Side-chain swaps in a minibinder against a Listeria PadR family regulator

The starting design was an 82-residue minibinder with two helices joined by a loop, modelled against a PadR family transcriptional regulator from Listeria. Its first helix made most of the contacts, while the second lay against the target's C-terminal end.

Target sequence: MSLKLVILGVLDHHKVHPYDIKRFLKHYKWDYLFQISDAKIYYAFESLEKGGFVKVSEVVENEKTPTKTIYAITETGRAQIEKELEKVFKKRCSFL

Starting binder: NSKKRKKRKAKRKLKPLTQNMVKDFRKIIRIMFPLFQPESSEEPPEEEESLERELLKAIKSFLKNFLLIMKELLKLLKALEQ

Predicted starting complex, target first:
Amino acid sequence: MSLKLVILGVLDHHKVHPYDIKRFLKHYKWDYLFQISDAKIYYAFESLEKGGFVKVSEVVENEKTPTKTIYAITETGRAQIEKELEKVFKKRCSFL
Amino acid sequence: NSKKRKKRKAKRKLKPLTQNMVKDFRKIIRIMFPLFQPESSEEPPEEEESLERELLKAIKSFLKNFLLIMKELLKLLKALEQ
Repeated sequence: MSLKLVILGVLDHHKVHPYDIKRFLKHYKWDYLFQISDAKIYYAFESLEKGGFVKVSEVVENEKTPTKTIYAITETGRAQIEKELEKVFKKRCSFL
Repeated sequence: NSKKRKKRKAKRKLKPLTQNMVKDFRKIIRIMFPLFQPESSEEPPEEEESLERELLKAIKSFLKNFLLIMKELLKLLKALEQ
């Protein structure tokens, strides 16, 4: 399973912070099944942002809670969904 | 070069299947993400049942296209062994 693919798929419909991805994965037990740590989730968001596939949409600050960074998908990020899916087949086949 | 032509032909067959899988993936996530957000737990049972049927249909389509892609990749691998 590609974590970047899941993140892009969620952001295609919603603006979320990385904790929402963690909760989504935990609800369906995908974090356990695919051994996805918190660090992997935050690293994936950082990688996608550096690639221009996602961007910070909003920063929410409250004195009671930690700062929340809300991400949104970019148009190049929507186009990347197909490429992330293709990586699943390339890794499986070793053809390339 | 015969191997290069075979790879190019396979790529053309795989493109529409991959695009269908992208469509199905987007639909699957669109349904699954709101379902884990129980703030709408007071929704009518029929609406939730309809979403579950739509989800299963999208998963079935996704898996069908996945199998077709794997079939094409195996055909290509077999052709390259010759």

Binder F25, I29, M32, F33 and F36 covered a largely hydrophobic surface that included target L5, G9, V10, F24 and Y28. Binder K15 and R26 formed salt bridges with target E82 and D12, respectively, and binder M21, F66, I69, M70 and L73 gathered around target F89.

Nothing was measured here: every structure and outcome came from a structure prediction model. Each swap is a change to the binder, and each variant was compared with the parent, meaning the best design up to that point.

The model said M21W+F33S+P34S greatly weakened the interface, and it could not place the variant with confidence. Binder M21 had rested on target L85 and F89, F33 had covered target V10, H14, V16 and F24, and P34 had only grazed target H14. Trading a large ring for serine probably cost hydrophobic contact, though tryptophan may also have crowded its site. The starting design remained the parent.

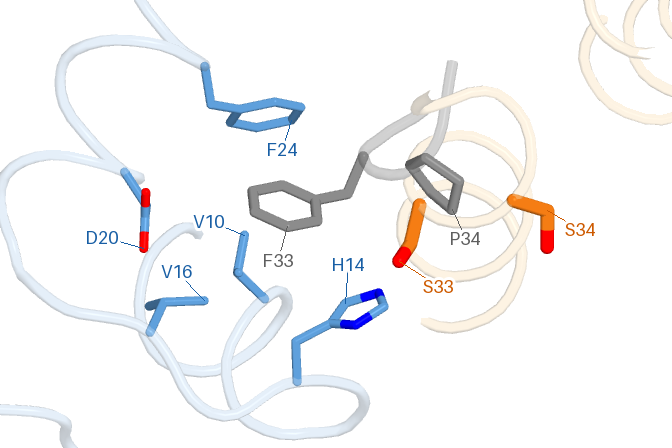
F33S and P34S laid onto the parent's pose near target V10, H14, V16 and F24, with old side chains gray, new ones orange and target residues blue. Only one of the repeated predictions is pictured each time, with dashes for its possible hydrogen bonds; the description keeps to bonds found in a majority of the models.

The F25W+R30M variant was predicted to bind far worse and was dropped. Binder F25 had sat against target L5, G9 and I81, and R30 against target H13. One swap enlarged a ring and the other removed a positive charge, but with no reliable pose there were no new contacts to show which mattered.

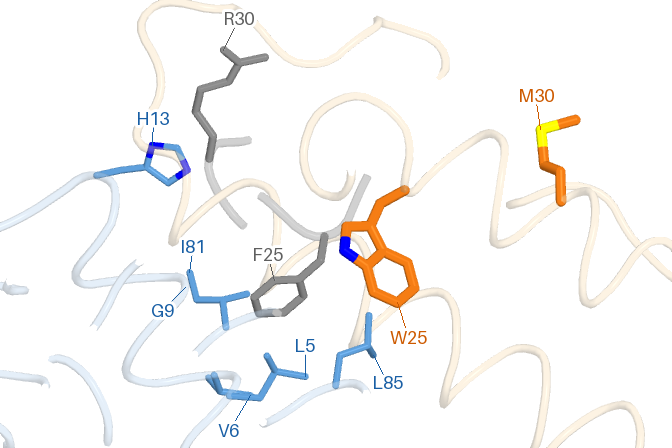
F25W and R30M laid onto the parent's pose, with target L5, V6, G9, H13 and I81.

On the next prediction, T18I would make binding stronger. Threonine had touched target E82, whereas isoleucine lay against target E86, a turn further along that helix. A larger nonpolar side chain plausibly fitted better beside the glutamate's carbon stem and the neighboring target L85. This variant became the parent.

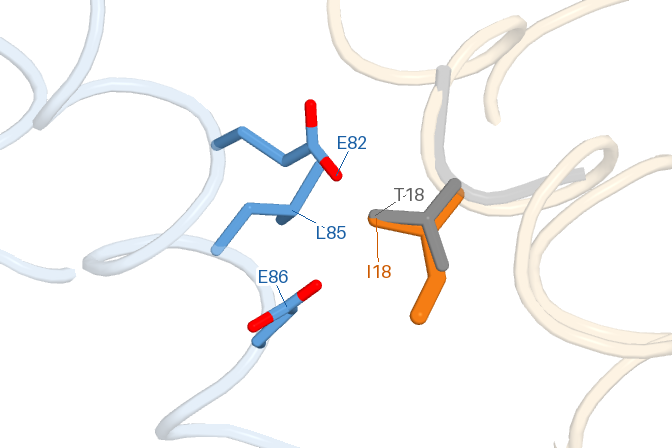
T18I beside target E82, L85 and E86.

There was reason to expect that I18H+I69Y+L73Y made binding weaker. Binder H18 gained a hydrogen bond to the backbone of target E82, and Y69 stayed on target F89. However, Y73 kept only target C93, where leucine had also reached F89 and L96, and binder K15 lost its salt bridge to target E82. The new bond apparently did not pay for these losses, and the parent stayed.

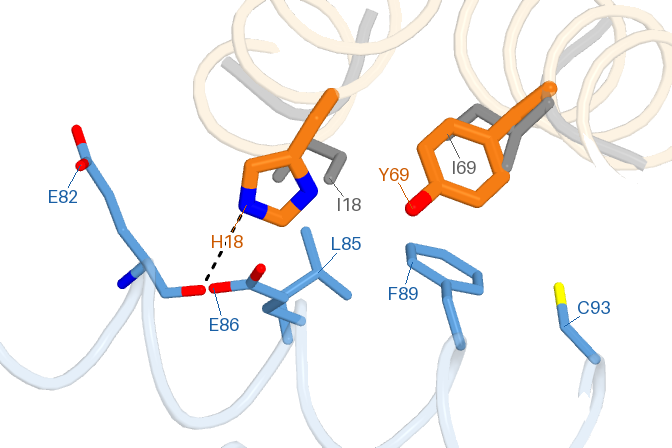
I18H and I69Y with target E82, L85, E86 and F89.

With F25W+R30K, the predicted hold on the target tightened, giving a new parent. Binder W25 left target G9 and I81, kept L5, reached V6 and W30, and hydrogen-bonded to the L5 backbone, which a phenylalanine side chain cannot do. Binder K30 touched target H13 as arginine had. Tryptophan evidently could fit, so the earlier F25W+R30M loss may have come from the methionine, although that variant also lacked T18I.

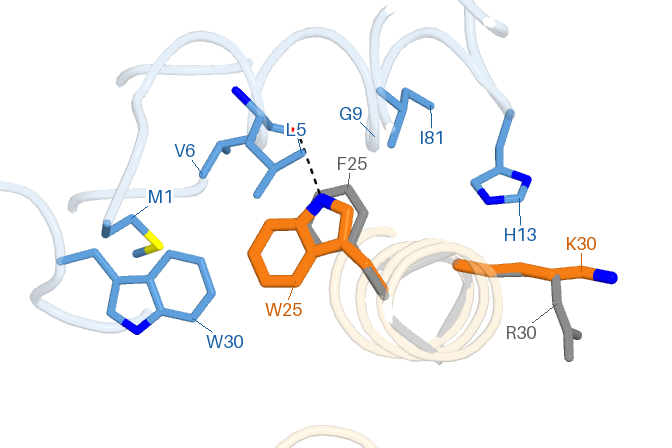
F25W and R30K among target L5, V6, G9, H13 and W30.

According to the structural model, V22I+M32A+L73N sharply decreased binding, and it was discarded. Binder I22 lost valine's contact with target I81. Binder A32 kept the backbone hydrogen bond to target Y28 but no longer reached target W30. Binder N73 exchanged leucine's packing for a hydrogen bond to the backbone of target R92, and the salt bridge from binder K15 broke. Thinner hydrophobic packing was a likely cause, but it had thinned at all three sites.

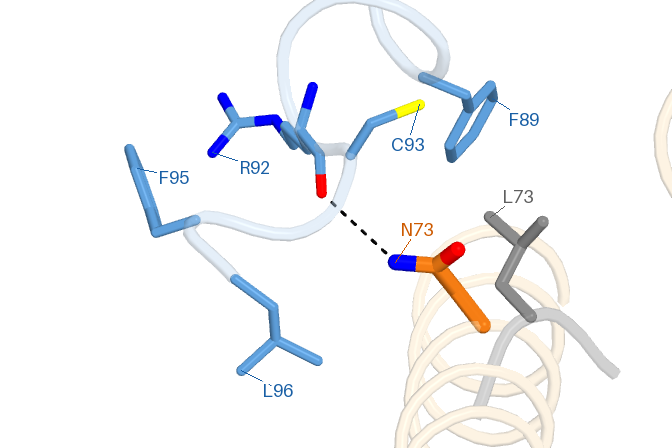
L73N near target F89, R92, C93, F95 and L96.

The model said K64R+L73N left the interface about as strong as before, so the parent was retained. Binder position 64 had no lasting target contact with either side chain. Binder N73 hydrogen-bonded to the backbone of target R92 and S94 and lay against C93 and F95. An amide could apparently stand in for leucine beside this loop's backbone, which pointed to V22I or M32A in the previous loss.

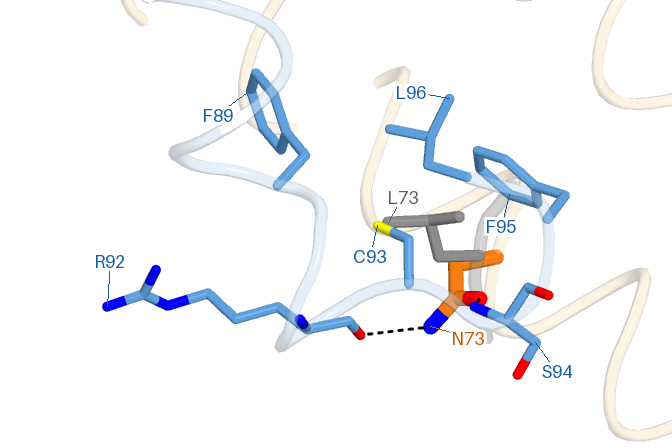
L73N with the target stretch from R92 to L96.

The W25L variant was predicted to bind far worse and was not kept. Leucine still touched target L5, but lost the backbone hydrogen bond and the contacts with target V6 and W30. Binder I29 also came away from target F24. As a lone swap, this was direct evidence for the value of tryptophan, probably through both its broad ring and its NH donor.

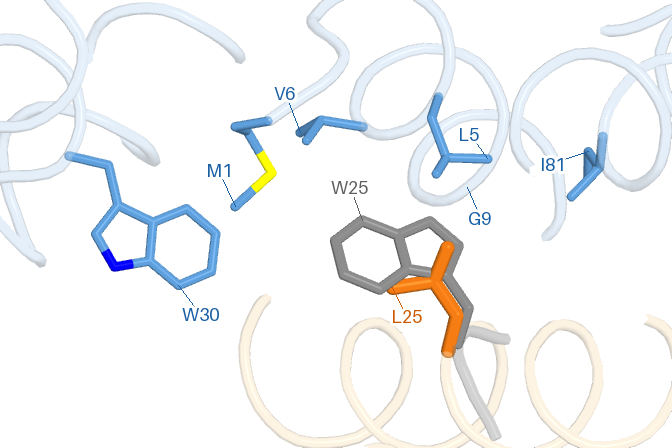
W25L with target L5, V6, G9, W30 and I81.

On the following prediction, I18L would make binding about the same. In this parent, isoleucine touched target L85 and E86, and leucine kept both and added target F89. The extra contact brought no clear gain, suggesting that either branched hydrophobic side chain served. Isoleucine stayed.

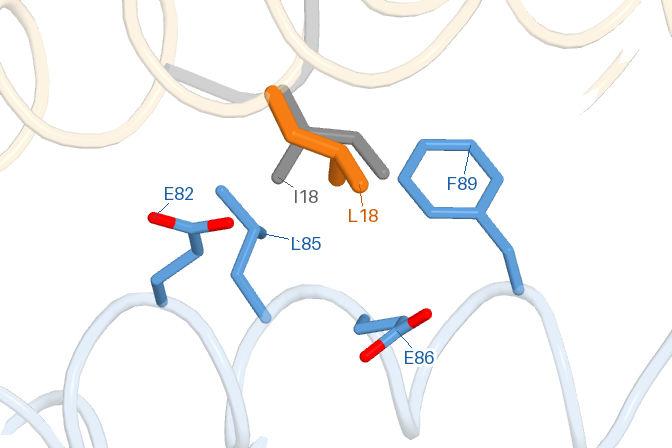
I18L beside target L85, E86 and F89.

There was reason to expect that L73N+L77E+K78R made binding stronger. Binder N73 lay against target C93 and F95 and hydrogen-bonded to the S94 backbone. Binder E77 bonded to target S94 too, replacing leucine's contact with F95, while position 78 remained off the interface. Elsewhere, binder K11 and L14 met target L96 and F95, respectively, and binder K15 gained a salt bridge to target E86. Since L73N had been neutral alongside K64R, E77 or the polar pair was the likelier source of the gain. All three swaps were carried forward.

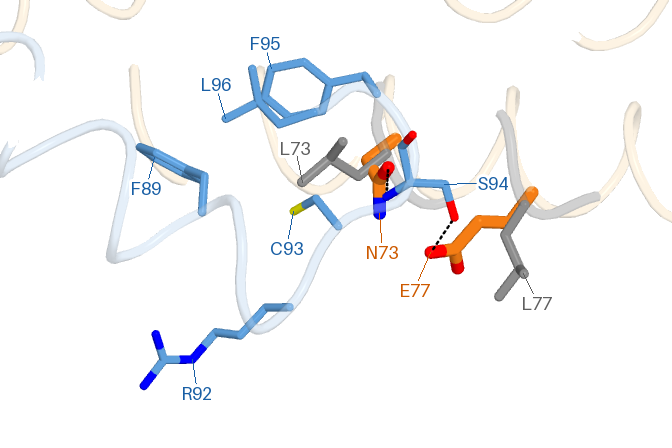
L73N and L77E by target C93, S94, F95 and L96.

With K15Y+I29M+P34D, the modelled hold on the target tightened, and this became the parent. Binder Y15 replaced lysine's salt bridges to target E82 and E86 with hydrogen bonds and packing, and also reached target L96. The longer, flexible M29 kept isoleucine's contacts with target G9, V10 and F24 and added V6 and W30. Binder D34 hydrogen-bonded to target H14, which proline had hardly reached. Any of these could have helped, and the gain came despite binder R26 losing hydrogen bonds and sitting near the like-charged target R78.

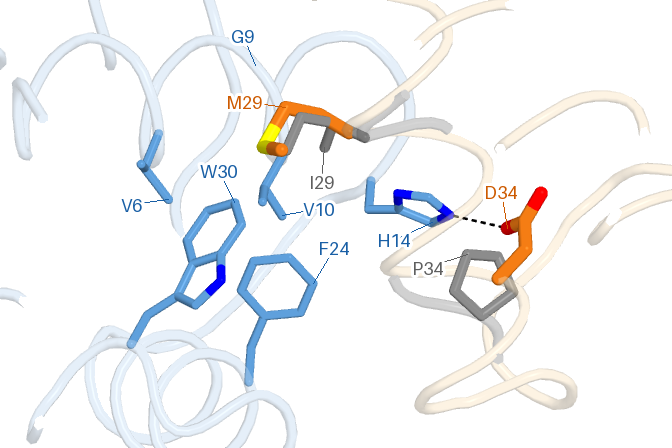
I29M and P34D with target V6, V10, H14, F24 and W30.

According to the structural model, Y15E+F36Y+E77S decreased binding, so the parent stood. Binder E15 lost all of tyrosine's steady contacts, plausibly because target E82 and E86 repelled another acid. The shorter binder S77 lost the hydrogen bond to target S94. Binder Y36 touched target R23, F24, H27 and Y28 just as phenylalanine had, making it the least obvious suspect.

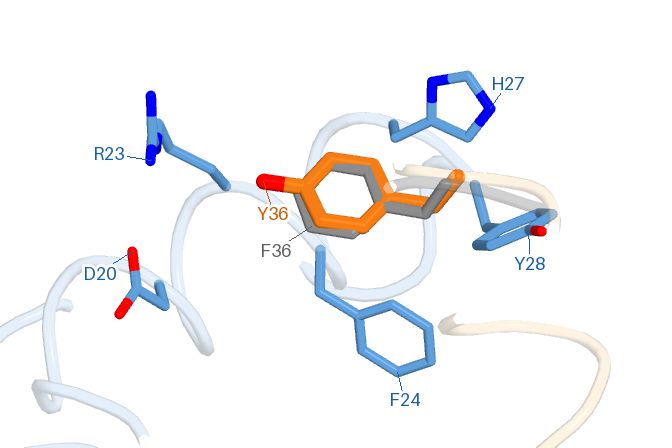
F36Y against target R23, F24, H27 and Y28.

The model said K6Q+E39Q+S50N left the interface essentially intact, and the parent was unchanged. None of these binder positions held a steady target contact before or after. A hydrogen bond from binder Q37 to target R23 disappeared at no evident cost.

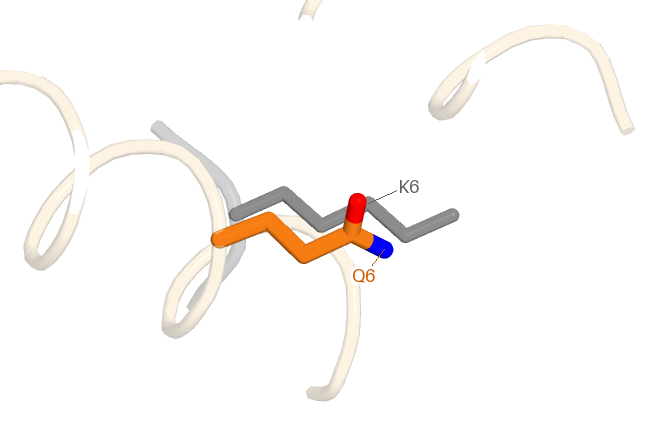
K6Q, with no target residue close enough to be drawn.

The E39Q variant was predicted to bind about as well as the parent and was not adopted. Removing this charge from the binder's loop made no new contact. Binder Q37 again lost its bond to target R23, suggesting that the bond contributed little.

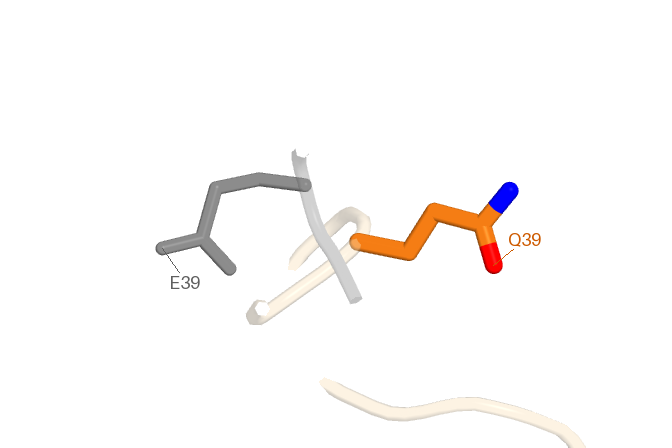
E39Q with the old binder laid onto the new pose and no target residue close enough to be drawn.

On another prediction, S40E would make binding much the same. Serine had only brushed target H14, glutamate found no steady partner, and the same bond from binder Q37 was lost. An added charge in this loop seemed to offer nothing, and the parent stayed.

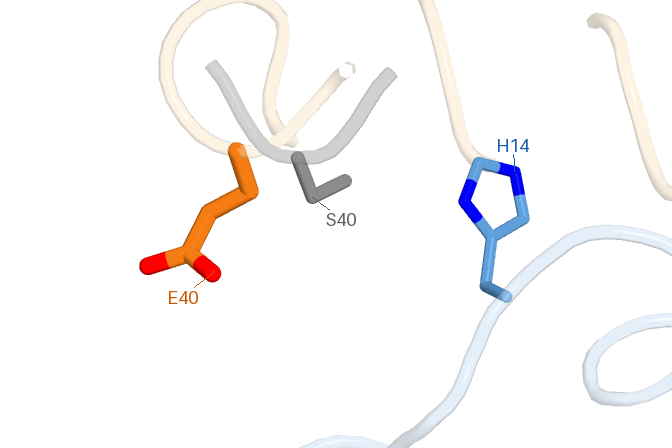
S40E near target H14.

There was reason to expect that D34G+M70Q made binding weaker, and the variant was set aside. Binder G34 lost the hydrogen bond to target H14, and glycine also tends to destabilize helices. The more polar binder Q70 kept target F89 but lost C93, while binder Y15 slipped off target E82. Either swap could have been responsible.

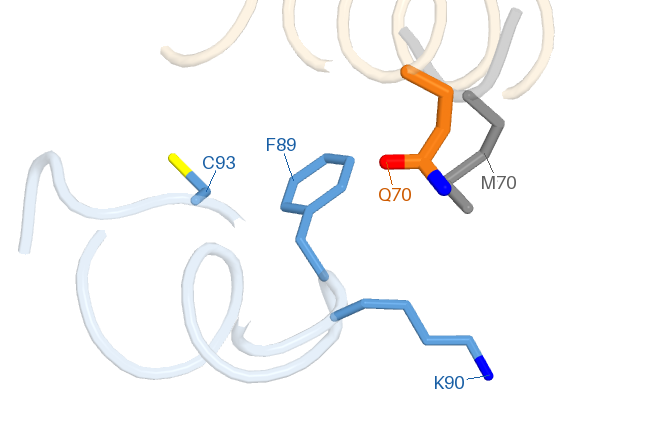
M70Q beside target F89, K90 and C93.

With M29D+S40H+F66I, the predicted hold loosened drastically, leaving no trustworthy pose, and the parent was kept. Binder M29 had nestled among target V6, G9, V10, F24 and W30, where burying an aspartate would probably be costly. F66I also removed a ring from beside target F89, so the aspartate could not take all the blame. Binder position 40 had been peripheral.

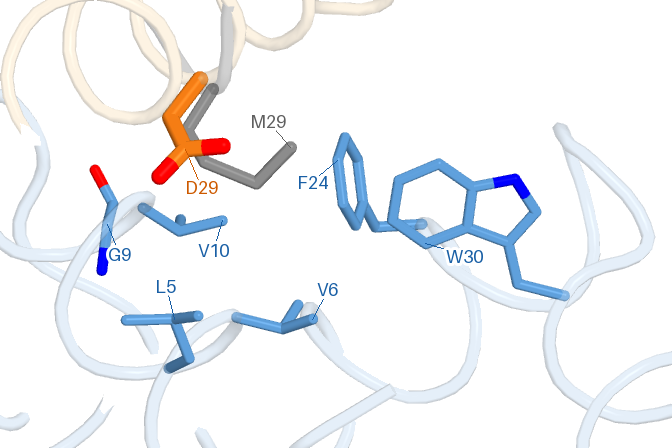
M29D laid onto the parent's pose among target V6, G9, V10, F24 and W30.

According to the structural model, K11R+W25L+F36P decreased binding, and it was not kept. Binder R11 gained packing and a hydrogen bond to the backbone of target F95, but binder L25 again touched only target L5. Binder P36 kept target H27 and Y28 while losing R23 and F24. The removal of two aromatic rings probably outweighed the new bond. The contacts did not explain why the drop was smaller than for W25L alone, which had a different parent.

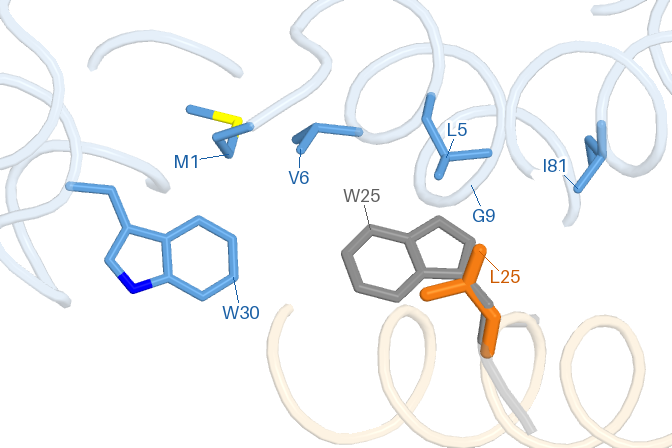
W25L with target L5, V6, G9 and W30.

The best design overall was therefore the one that came from K15Y+I29M+P34D, which also carried T18I, F25W+R30K and L73N+L77E+K78R. It had a confidently modelled interface and was predicted to bind far better than the start.

Final binder: NSKKRKKRKAKRKLYPLIQNMVKDWRKIMKIMFDLFQPESSEEPPEEEESLERELLKAIKSFLKNFLLIMKENLKLERALEQ

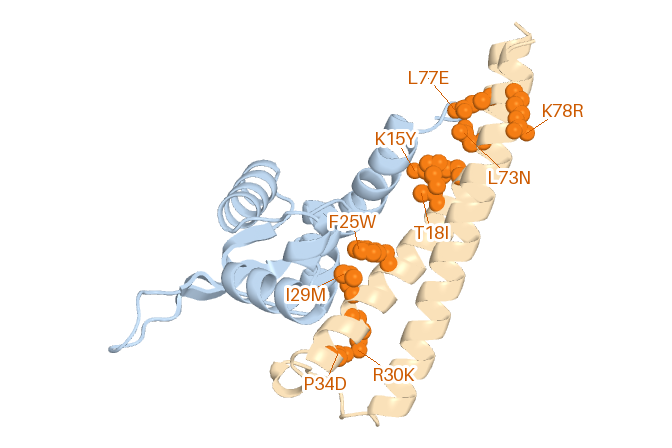
The whole final complex, with the target pale blue, the binder pale orange and side chains that differ from the start as orange spheres.

The predictions favored a hydrophobic core along the binder's first helix. Single swaps supported tryptophan at binder 25, reaching target L5, V6 and W30, and isoleucine or leucine at binder 18, near target L85. Evidence from combined swaps favored methionine at binder 29 and keeping V22, M32, F33 and F36 on that face, with binder M21, F66, I69 and M70 around target F89.

At the edges, the predictions favored polar groups with a definite partner: binder Y15 by target E82 and E86, D34 by target H14, and N73 and E77 by target S94, with a positive side chain retained at binder 30. They argued against shrinking the core residues, burying a charge at binder 29 or placing an acid at binder 15, although only the shrinkage at 25 was tested alone. Polar swaps at binder 6, 39, 40 and 50 offered no predicted gain.